# Nanobody swaps against a phage glutaredoxin domain

The binder covers a largely hydrophobic surface, edged with polar groups, where helices, strands and loops meet. The target is a glutaredoxin domain-containing protein from unclassified Autographiviridae.

Target sequence: MSFIVLSSSNCKWCQKAIKLLEDEGLDFQVRSVSDKPWLKTLMAQANLTTVPQVFRPDGQLVGGYEALQVYLGRH

Starting nanobody: QVQLQESGGGLVQAGGSLRLSCAASGSLSGNSAMGWYRQAPGKLRELVAAITAGGDTSYADSVKGRFTISRDNAKNTVYLQMNSLKAEDTAVYYCNAFIIPNGRLREYWGQGTQVTVSS

Predicted starting complex, target first:
Amino acid sequence: MSFIVLSSSNCKWCQKAIKLLEDEGLDFQVRSVSDKPWLKTLMAQANLTTVPQVFRPDGQLVGGYEALQVYLGRH
Amino acid sequence: QVQLQESGGGLVQAGGSLRLSCAASGSLSGNSAMGWYRQAPGKLRELVAAITAGGDTSYADSVKGRFTISRDNAKNTVYLQMNSLKAEDTAVYYCNAFIIPNGRLREYWGQGTQVTVSS
């Protein structure tokens, strides 16, 4: 099971979140709203209005880049 | 916990039609999208079409005007009507469901169904 990063084109904080996962050796997949309009709709309905949004392998929301840093420091 | 069951794949002549179905084994939330991806040998998996519970559709440029996605929310089932099929449509077609219920993300994939378009 992998982390999932919801991202968009030209998103600096998305790139930082991805690099953090890479540096920790964690598996992840990226889903970009830039090429998946339906994803933006789902995010809005879930009150997720910014990128990045990082989800744990079990599906639980971690949050953005700063939240991911805190999460990985606790684990 | 949700399983996706695909049906309707097979061999078809170029110019012909085929209809794929994919049923989810459990209820999907209203905050969900279902759709189809395909992967031809030696190529990356690509989005073909997606539809949200609210009926918003998205199509790959290569299939616009030929393929139609539809959804029956009561049956948790998505359909792909494929008309005017071409050899380049030959691929394994995968059903996908993507949901974010209560802040929890779930993504489900079917096992895939082969579509082969012959001339």

Nothing here is measured: structures and binding effects alike are computational predictions. Numbering runs sequentially along each chain, without an antibody scheme. Every swap is in the binder, and each mutant is built on and compared with the template, the best design so far.

## S58D

Q: Binder S58, in CDR2, only grazes target P37 and W38. What does S to D at position 58 do?

A: The predicted effect is negative. Aspartate lies closer against both, but binder T52 loses target L42. A charge may be unwelcome beside these nonpolar rings.

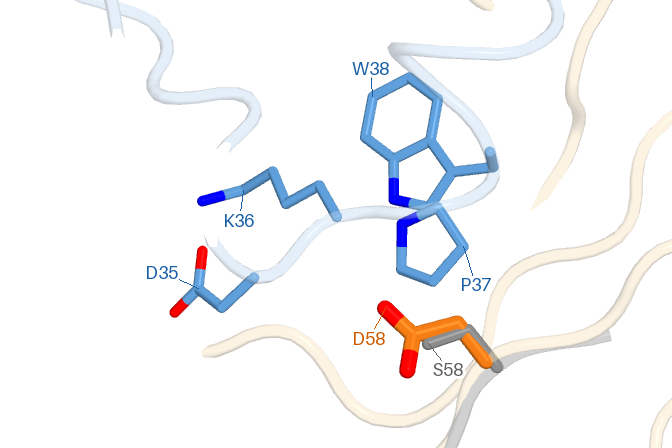
S58D near target P37 and W38, with the old side chain gray, the new one orange and target residues blue. The close-ups each come from a single predicted structure, whose polar contacts are dashed; the text follows the consensus of the predictions, so the two can differ.

## N31R

Q: In CDR1, binder N31 hydrogen-bonds to the backbone of target L42 and touches L42 and Q45. How does N to R at position 31 fare?

A: It is expected to hurt. Arginine keeps only Q45, and binder T52 also leaves target L42. The lost hydrogen bond is a likely cause.

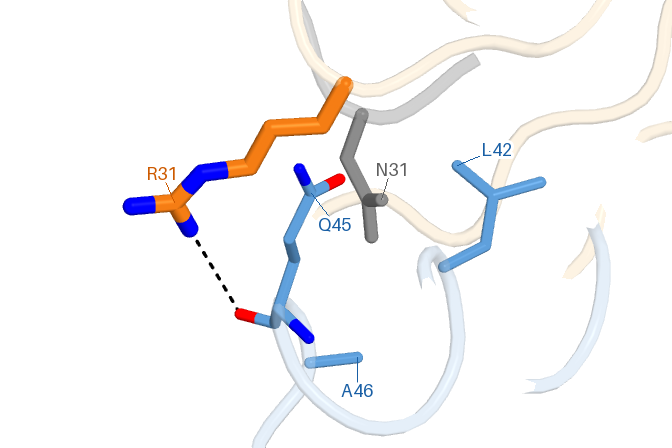
N31R with target L42, Q45 and A46.

## L105M

Q: Binder L105, in CDR3, rests against target strand residues I4 and F55 and shares a backbone hydrogen bond with G59. What about L to M at position 105?

A: The predicted effect is negative. Methionine keeps the same contacts, so they offer no explanation. Leucine's branched shape may simply fit better.

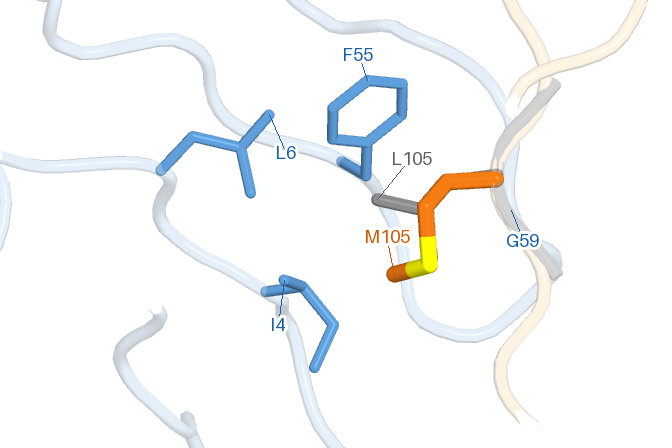
L105M with target I4, L6, F55 and G59.

## E107L

Q: Binder E107, in CDR3, forms a salt bridge with target R31. What follows from E to L at position 107?

A: This is expected to hurt badly. The mutant cannot be placed reliably on the target. Leucine cannot pair with arginine's charge, suggesting that the bridge anchors the loop.

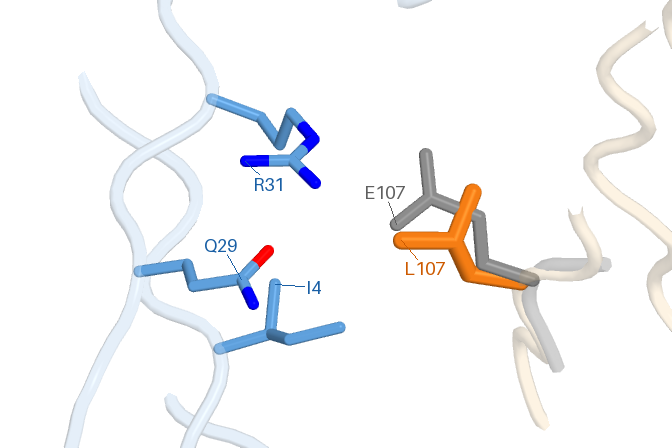
E107L laid onto the earlier design's pose, with target I4, Q29 and R31.

## G103R

Q: Binder G103, in CDR3, brushes target F55, G59 and L61. What does G to R at position 103 bring?

A: The predicted effect is positive, and this mutant becomes the template. Arginine lies against target L61, and their backbones form a hydrogen bond. Replacing flexible glycine may steady the loop.

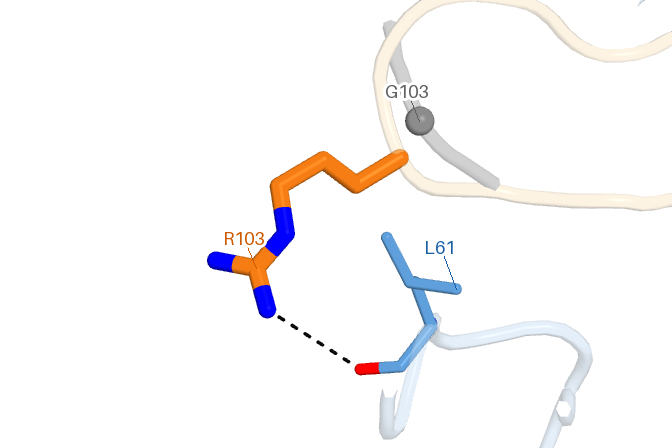
G103R beside target L61.

## R104F

Q: Binder R104, in CDR3, hydrogen-bonds to the backbone of target D58 and touches G59. How does R to F at position 104 compare?

A: The swap is expected to help and is carried forward. Phenylalanine gives up the bond but covers target D58, G59 and Q60. Binder F98 gains target R31, and binder L105 gains target L6. An uncharged residue may let the loop settle better.

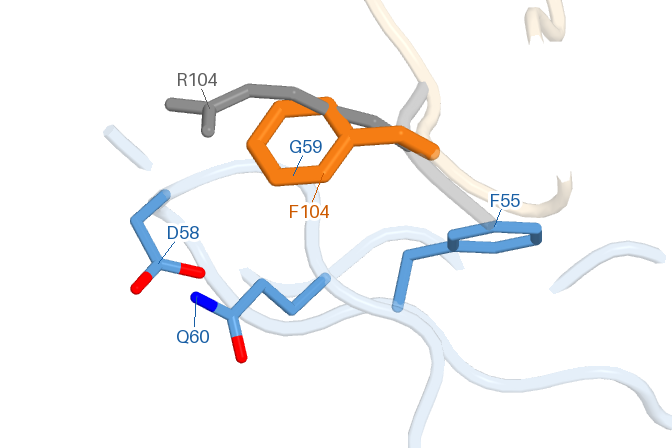
R104F with target F55, D58, G59 and Q60.

## A33F and R103W

Q: Binder A33, in CDR1, touches target W38 and L42. Binder R103 touches target L61 and hydrogen-bonds to the N47 and L61 backbones. What about A to F at position 33 with R to W at position 103?

A: The predicted effect is strongly negative. No trustworthy binding arrangement emerges. Either bulky ring could crowd the interface, and their effects cannot be separated.

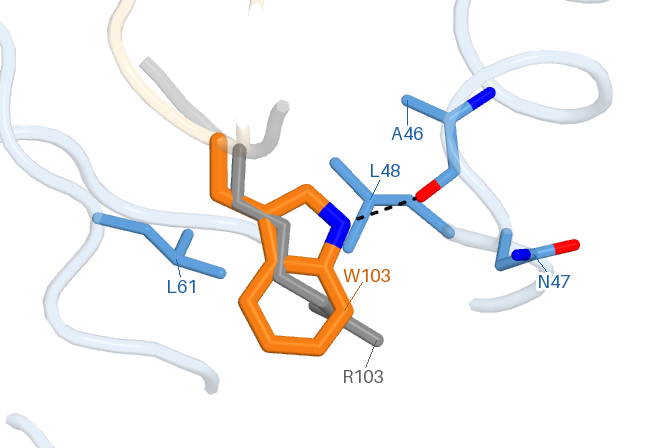
R103W with target A46, N47, L48 and L61.

## I100T

Q: Binder I100, in CDR3, sits against target helix residues L42 and A46. What does I to T at position 100 do?

A: It is expected to hurt a great deal. Threonine hardly reaches either, and binder F98 loses target R31. A smaller, polar side chain probably leaves this hydrophobic pocket underfilled.

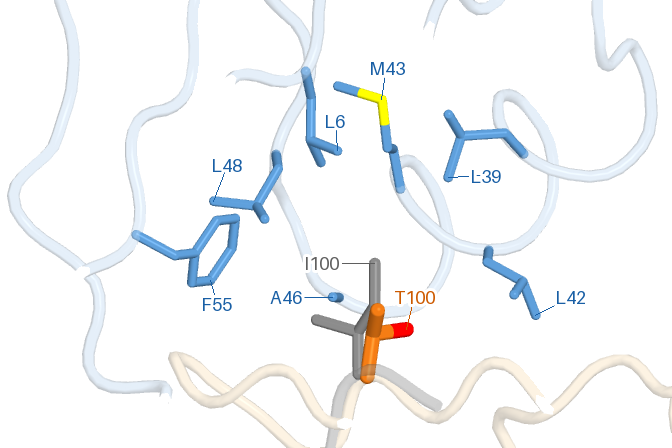
I100T among target L6, L39, L42, M43, A46, L48 and F55.

## D56E and I100L

Q: Binder D56, in CDR2, skims target T41, while binder I100 meets target L42 and A46. What comes of D to E at position 56 with I to L at position 100?

A: Together they are expected to help, and both enter the template. The longer glutamate hydrogen-bonds to target T41, and leucine adds target M43, L48 and F55. Binder F98 trades target R31 for L42. Better reach could matter at either position, so neither gets sole credit.

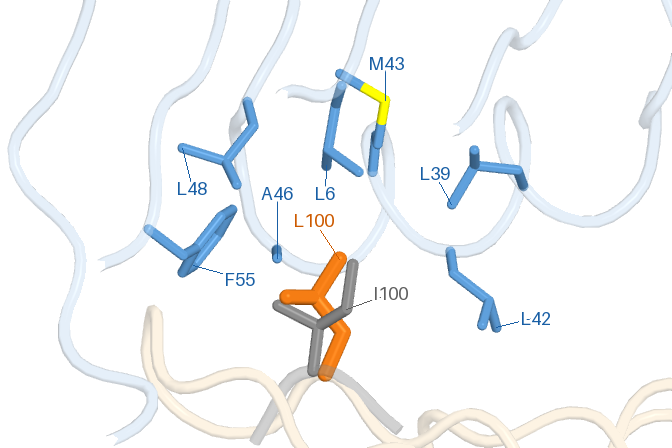
I100L among target L6, L39, L42, M43, A46, L48 and F55.

## F104Y

Q: Binder F104 covers target D58, G59 and Q60. What happens with F to Y at position 104?

A: The predicted effect is about neutral, so the template stays. Tyrosine touches target G59 and Q60 and hydrogen-bonds to the D58 backbone. That bond may gain little over bonding to water.

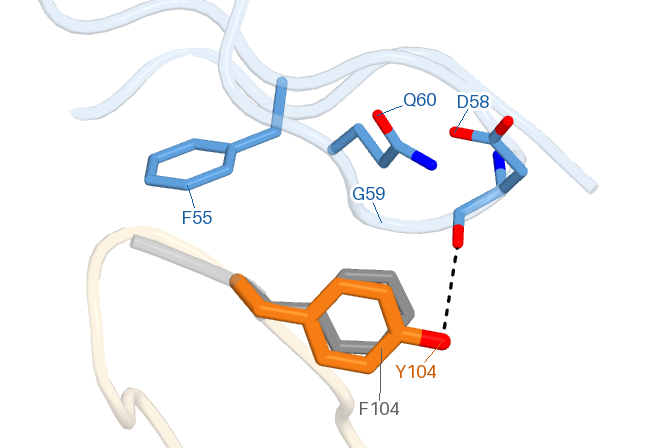
F104Y with target F55, D58, G59 and Q60.

## F104V

Q: Binder F104 still lies along target D58, G59 and Q60. How about F to V at position 104?

A: Little change is expected, and phenylalanine remains. Valine touches only target G59. Binder R103 swaps its bond with target L61 for bonds to the A46 and N47 backbones, while binder L100 and L105 lose some packing. The ring seems dispensable, so the earlier gain may reflect removing arginine.

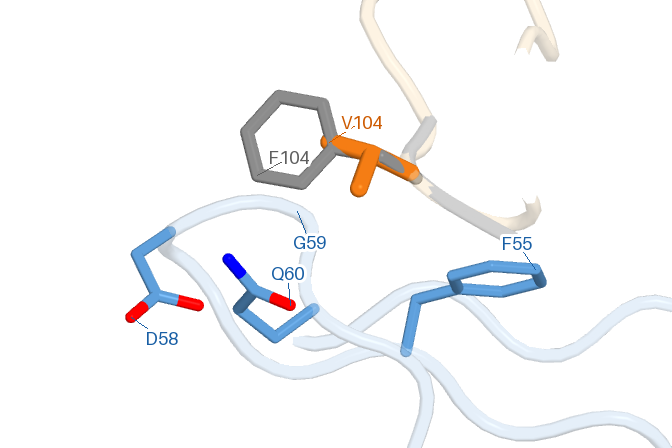
F104V with target F55, D58, G59 and Q60.

## L105F

Q: Binder L105 now contacts target I4, L6 and F55, with its backbone bonded to G59. What does L to F at position 105 do?

A: A large negative effect is predicted. Phenylalanine keeps all but target L6, while binder F98 shifts from target L42 to R31 and K36. As with methionine, hydrophobicity alone seems insufficient without leucine's shape.

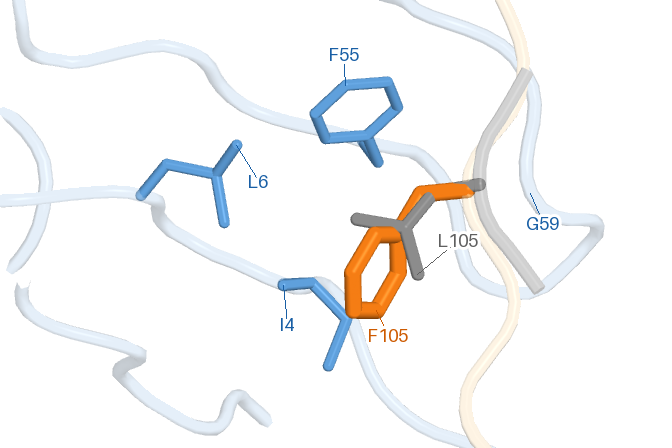
L105F with target I4, L6, F55 and G59.

## L100E

Q: Binder L100 nestles among target L42, M43, A46, L48 and F55. How does L to E at position 100 turn out?

A: The swap is expected to hurt severely. Glutamate retains only target A46, and binder L105 loses target L6. Burying a charge here is probably costly, consistent with the pocket's poor fit for threonine.

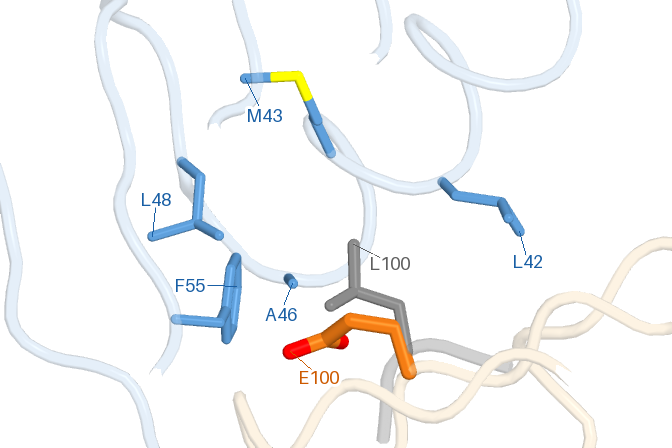
L100E with target L42, M43, A46, L48 and F55.

## N31T

Q: Binder N31 touches target L42 and hydrogen-bonds to its backbone. What about N to T at position 31?

A: The predicted effect is negative. Threonine keeps the contact without the bond, and binder L105 loses target L6. The hydroxyl may not reach as far as asparagine's amide.

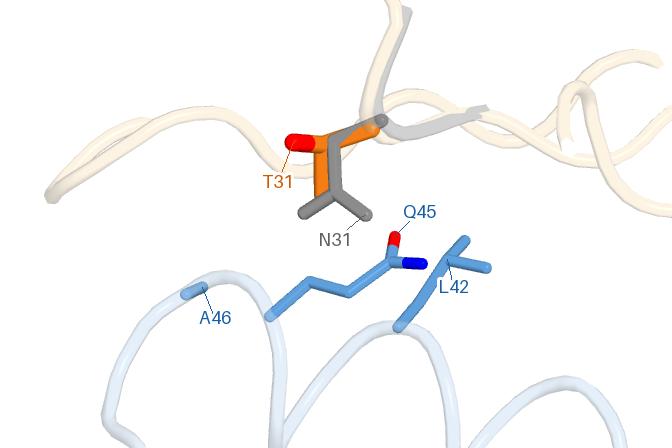
N31T with target L42, Q45 and A46.

## F98D and R103Y

Q: Binder F98, in CDR3, lies against target W38, L39 and L42. Binder R103 touches target L61, their backbones bonded. What follows from F to D at position 98 with R to Y at position 103?

A: The pair is expected to hurt. Aspartate hydrogen-bonds to target W38 and keeps L39. Tyrosine retains the L61 interactions and adds target A46 and L48. Other contacts shift, with binder L100 losing target M43 and L48. Lost hydrophobic cover at position 98 is a plausible cause, but neither swap is isolated.

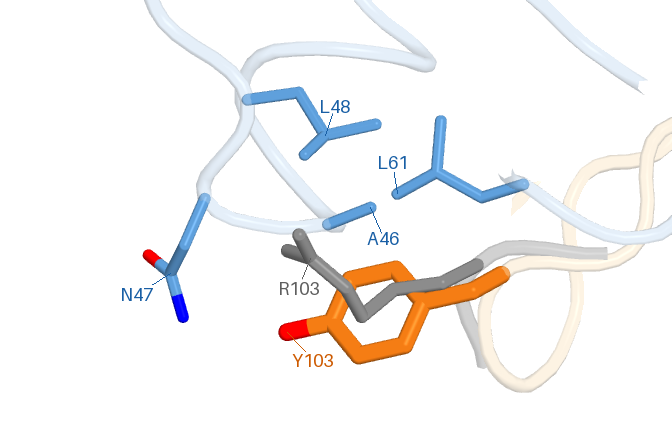
R103Y with target A46, N47, L48 and L61.

## N31I

Q: Binder N31 still meets target L42 and bonds to its backbone. What does N to I at position 31 bring?

A: Here the predicted effect is negative. Isoleucine touches target L42, Q45 and A46 without the bond, and binder L105 loses target L6. Every replacement tried here forfeits that bond, which apparently outweighs extra packing.

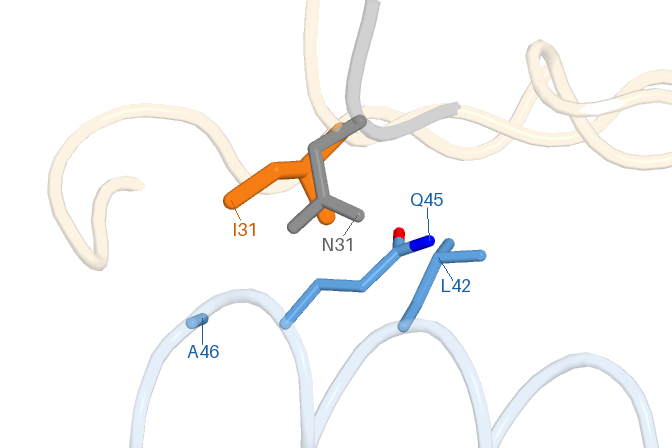
N31I with target L42, Q45 and A46.

## N102P

Q: Binder N102, in CDR3, has no lasting contact with the target. What happens with N to P at position 102?

A: It is expected to help, and the template takes it on. Proline makes no persistent contact either, so contacts do not explain the gain. Its ring may stiffen the loop in a useful shape.

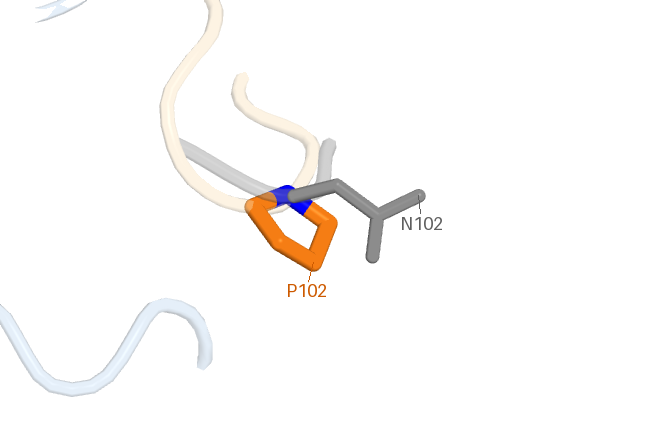
N102P, with no target residue close enough to be drawn.

## The final design

The best design overall carries D56E, I100L, N102P, G103R and R104F. It is predicted to be far better than the start, and its interface is modelled with confidence.

Final sequence: QVQLQESGGGLVQAGGSLRLSCAASGSLSGNSAMGWYRQAPGKLRELVAAITAGGETSYADSVKGRFTISRDNAKNTVYLQMNSLKAEDTAVYYCNAFILPPRFLREYWGQGTQVTVSS

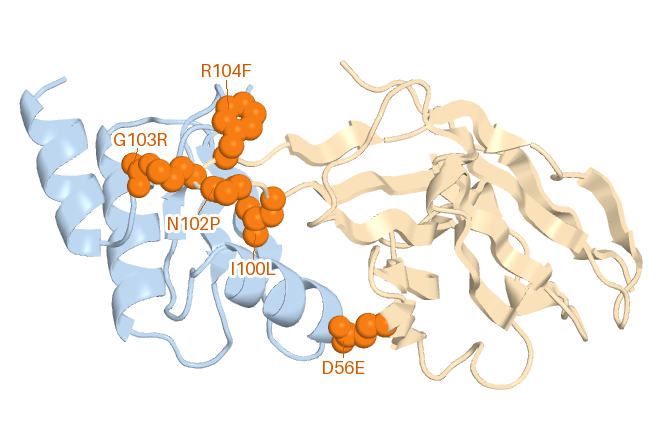
The final complex, with the target pale blue, the binder pale orange and side chains that differ from the start as orange spheres.

## What this target wants

The predictions favor a hydrophobic center with closely matched shapes. Binder L100 fills the pocket of target L42, M43, A46, L48 and F55, and binder L105 fits against target I4, L6 and F55. Binder F98 and the small A33 meet target W38, although neither is tested alone.

Around the edge, they favor asparagine at binder position 31, bonded to the target L42 backbone, and glutamate at 107, paired with target R31. Binder E56 reaches target T41, though its separate value is unknown. In CDR3, proline suits position 102, arginine at 103 allows backbone pairing with target L61, and 104 accepts uncharged F, Y or V.

They argue against polar or charged side chains at binder position 100, methionine or phenylalanine at 105, aspartate at 58, paired bulky rings at 33 and 103, and giving up the polar anchors at 31 and 107.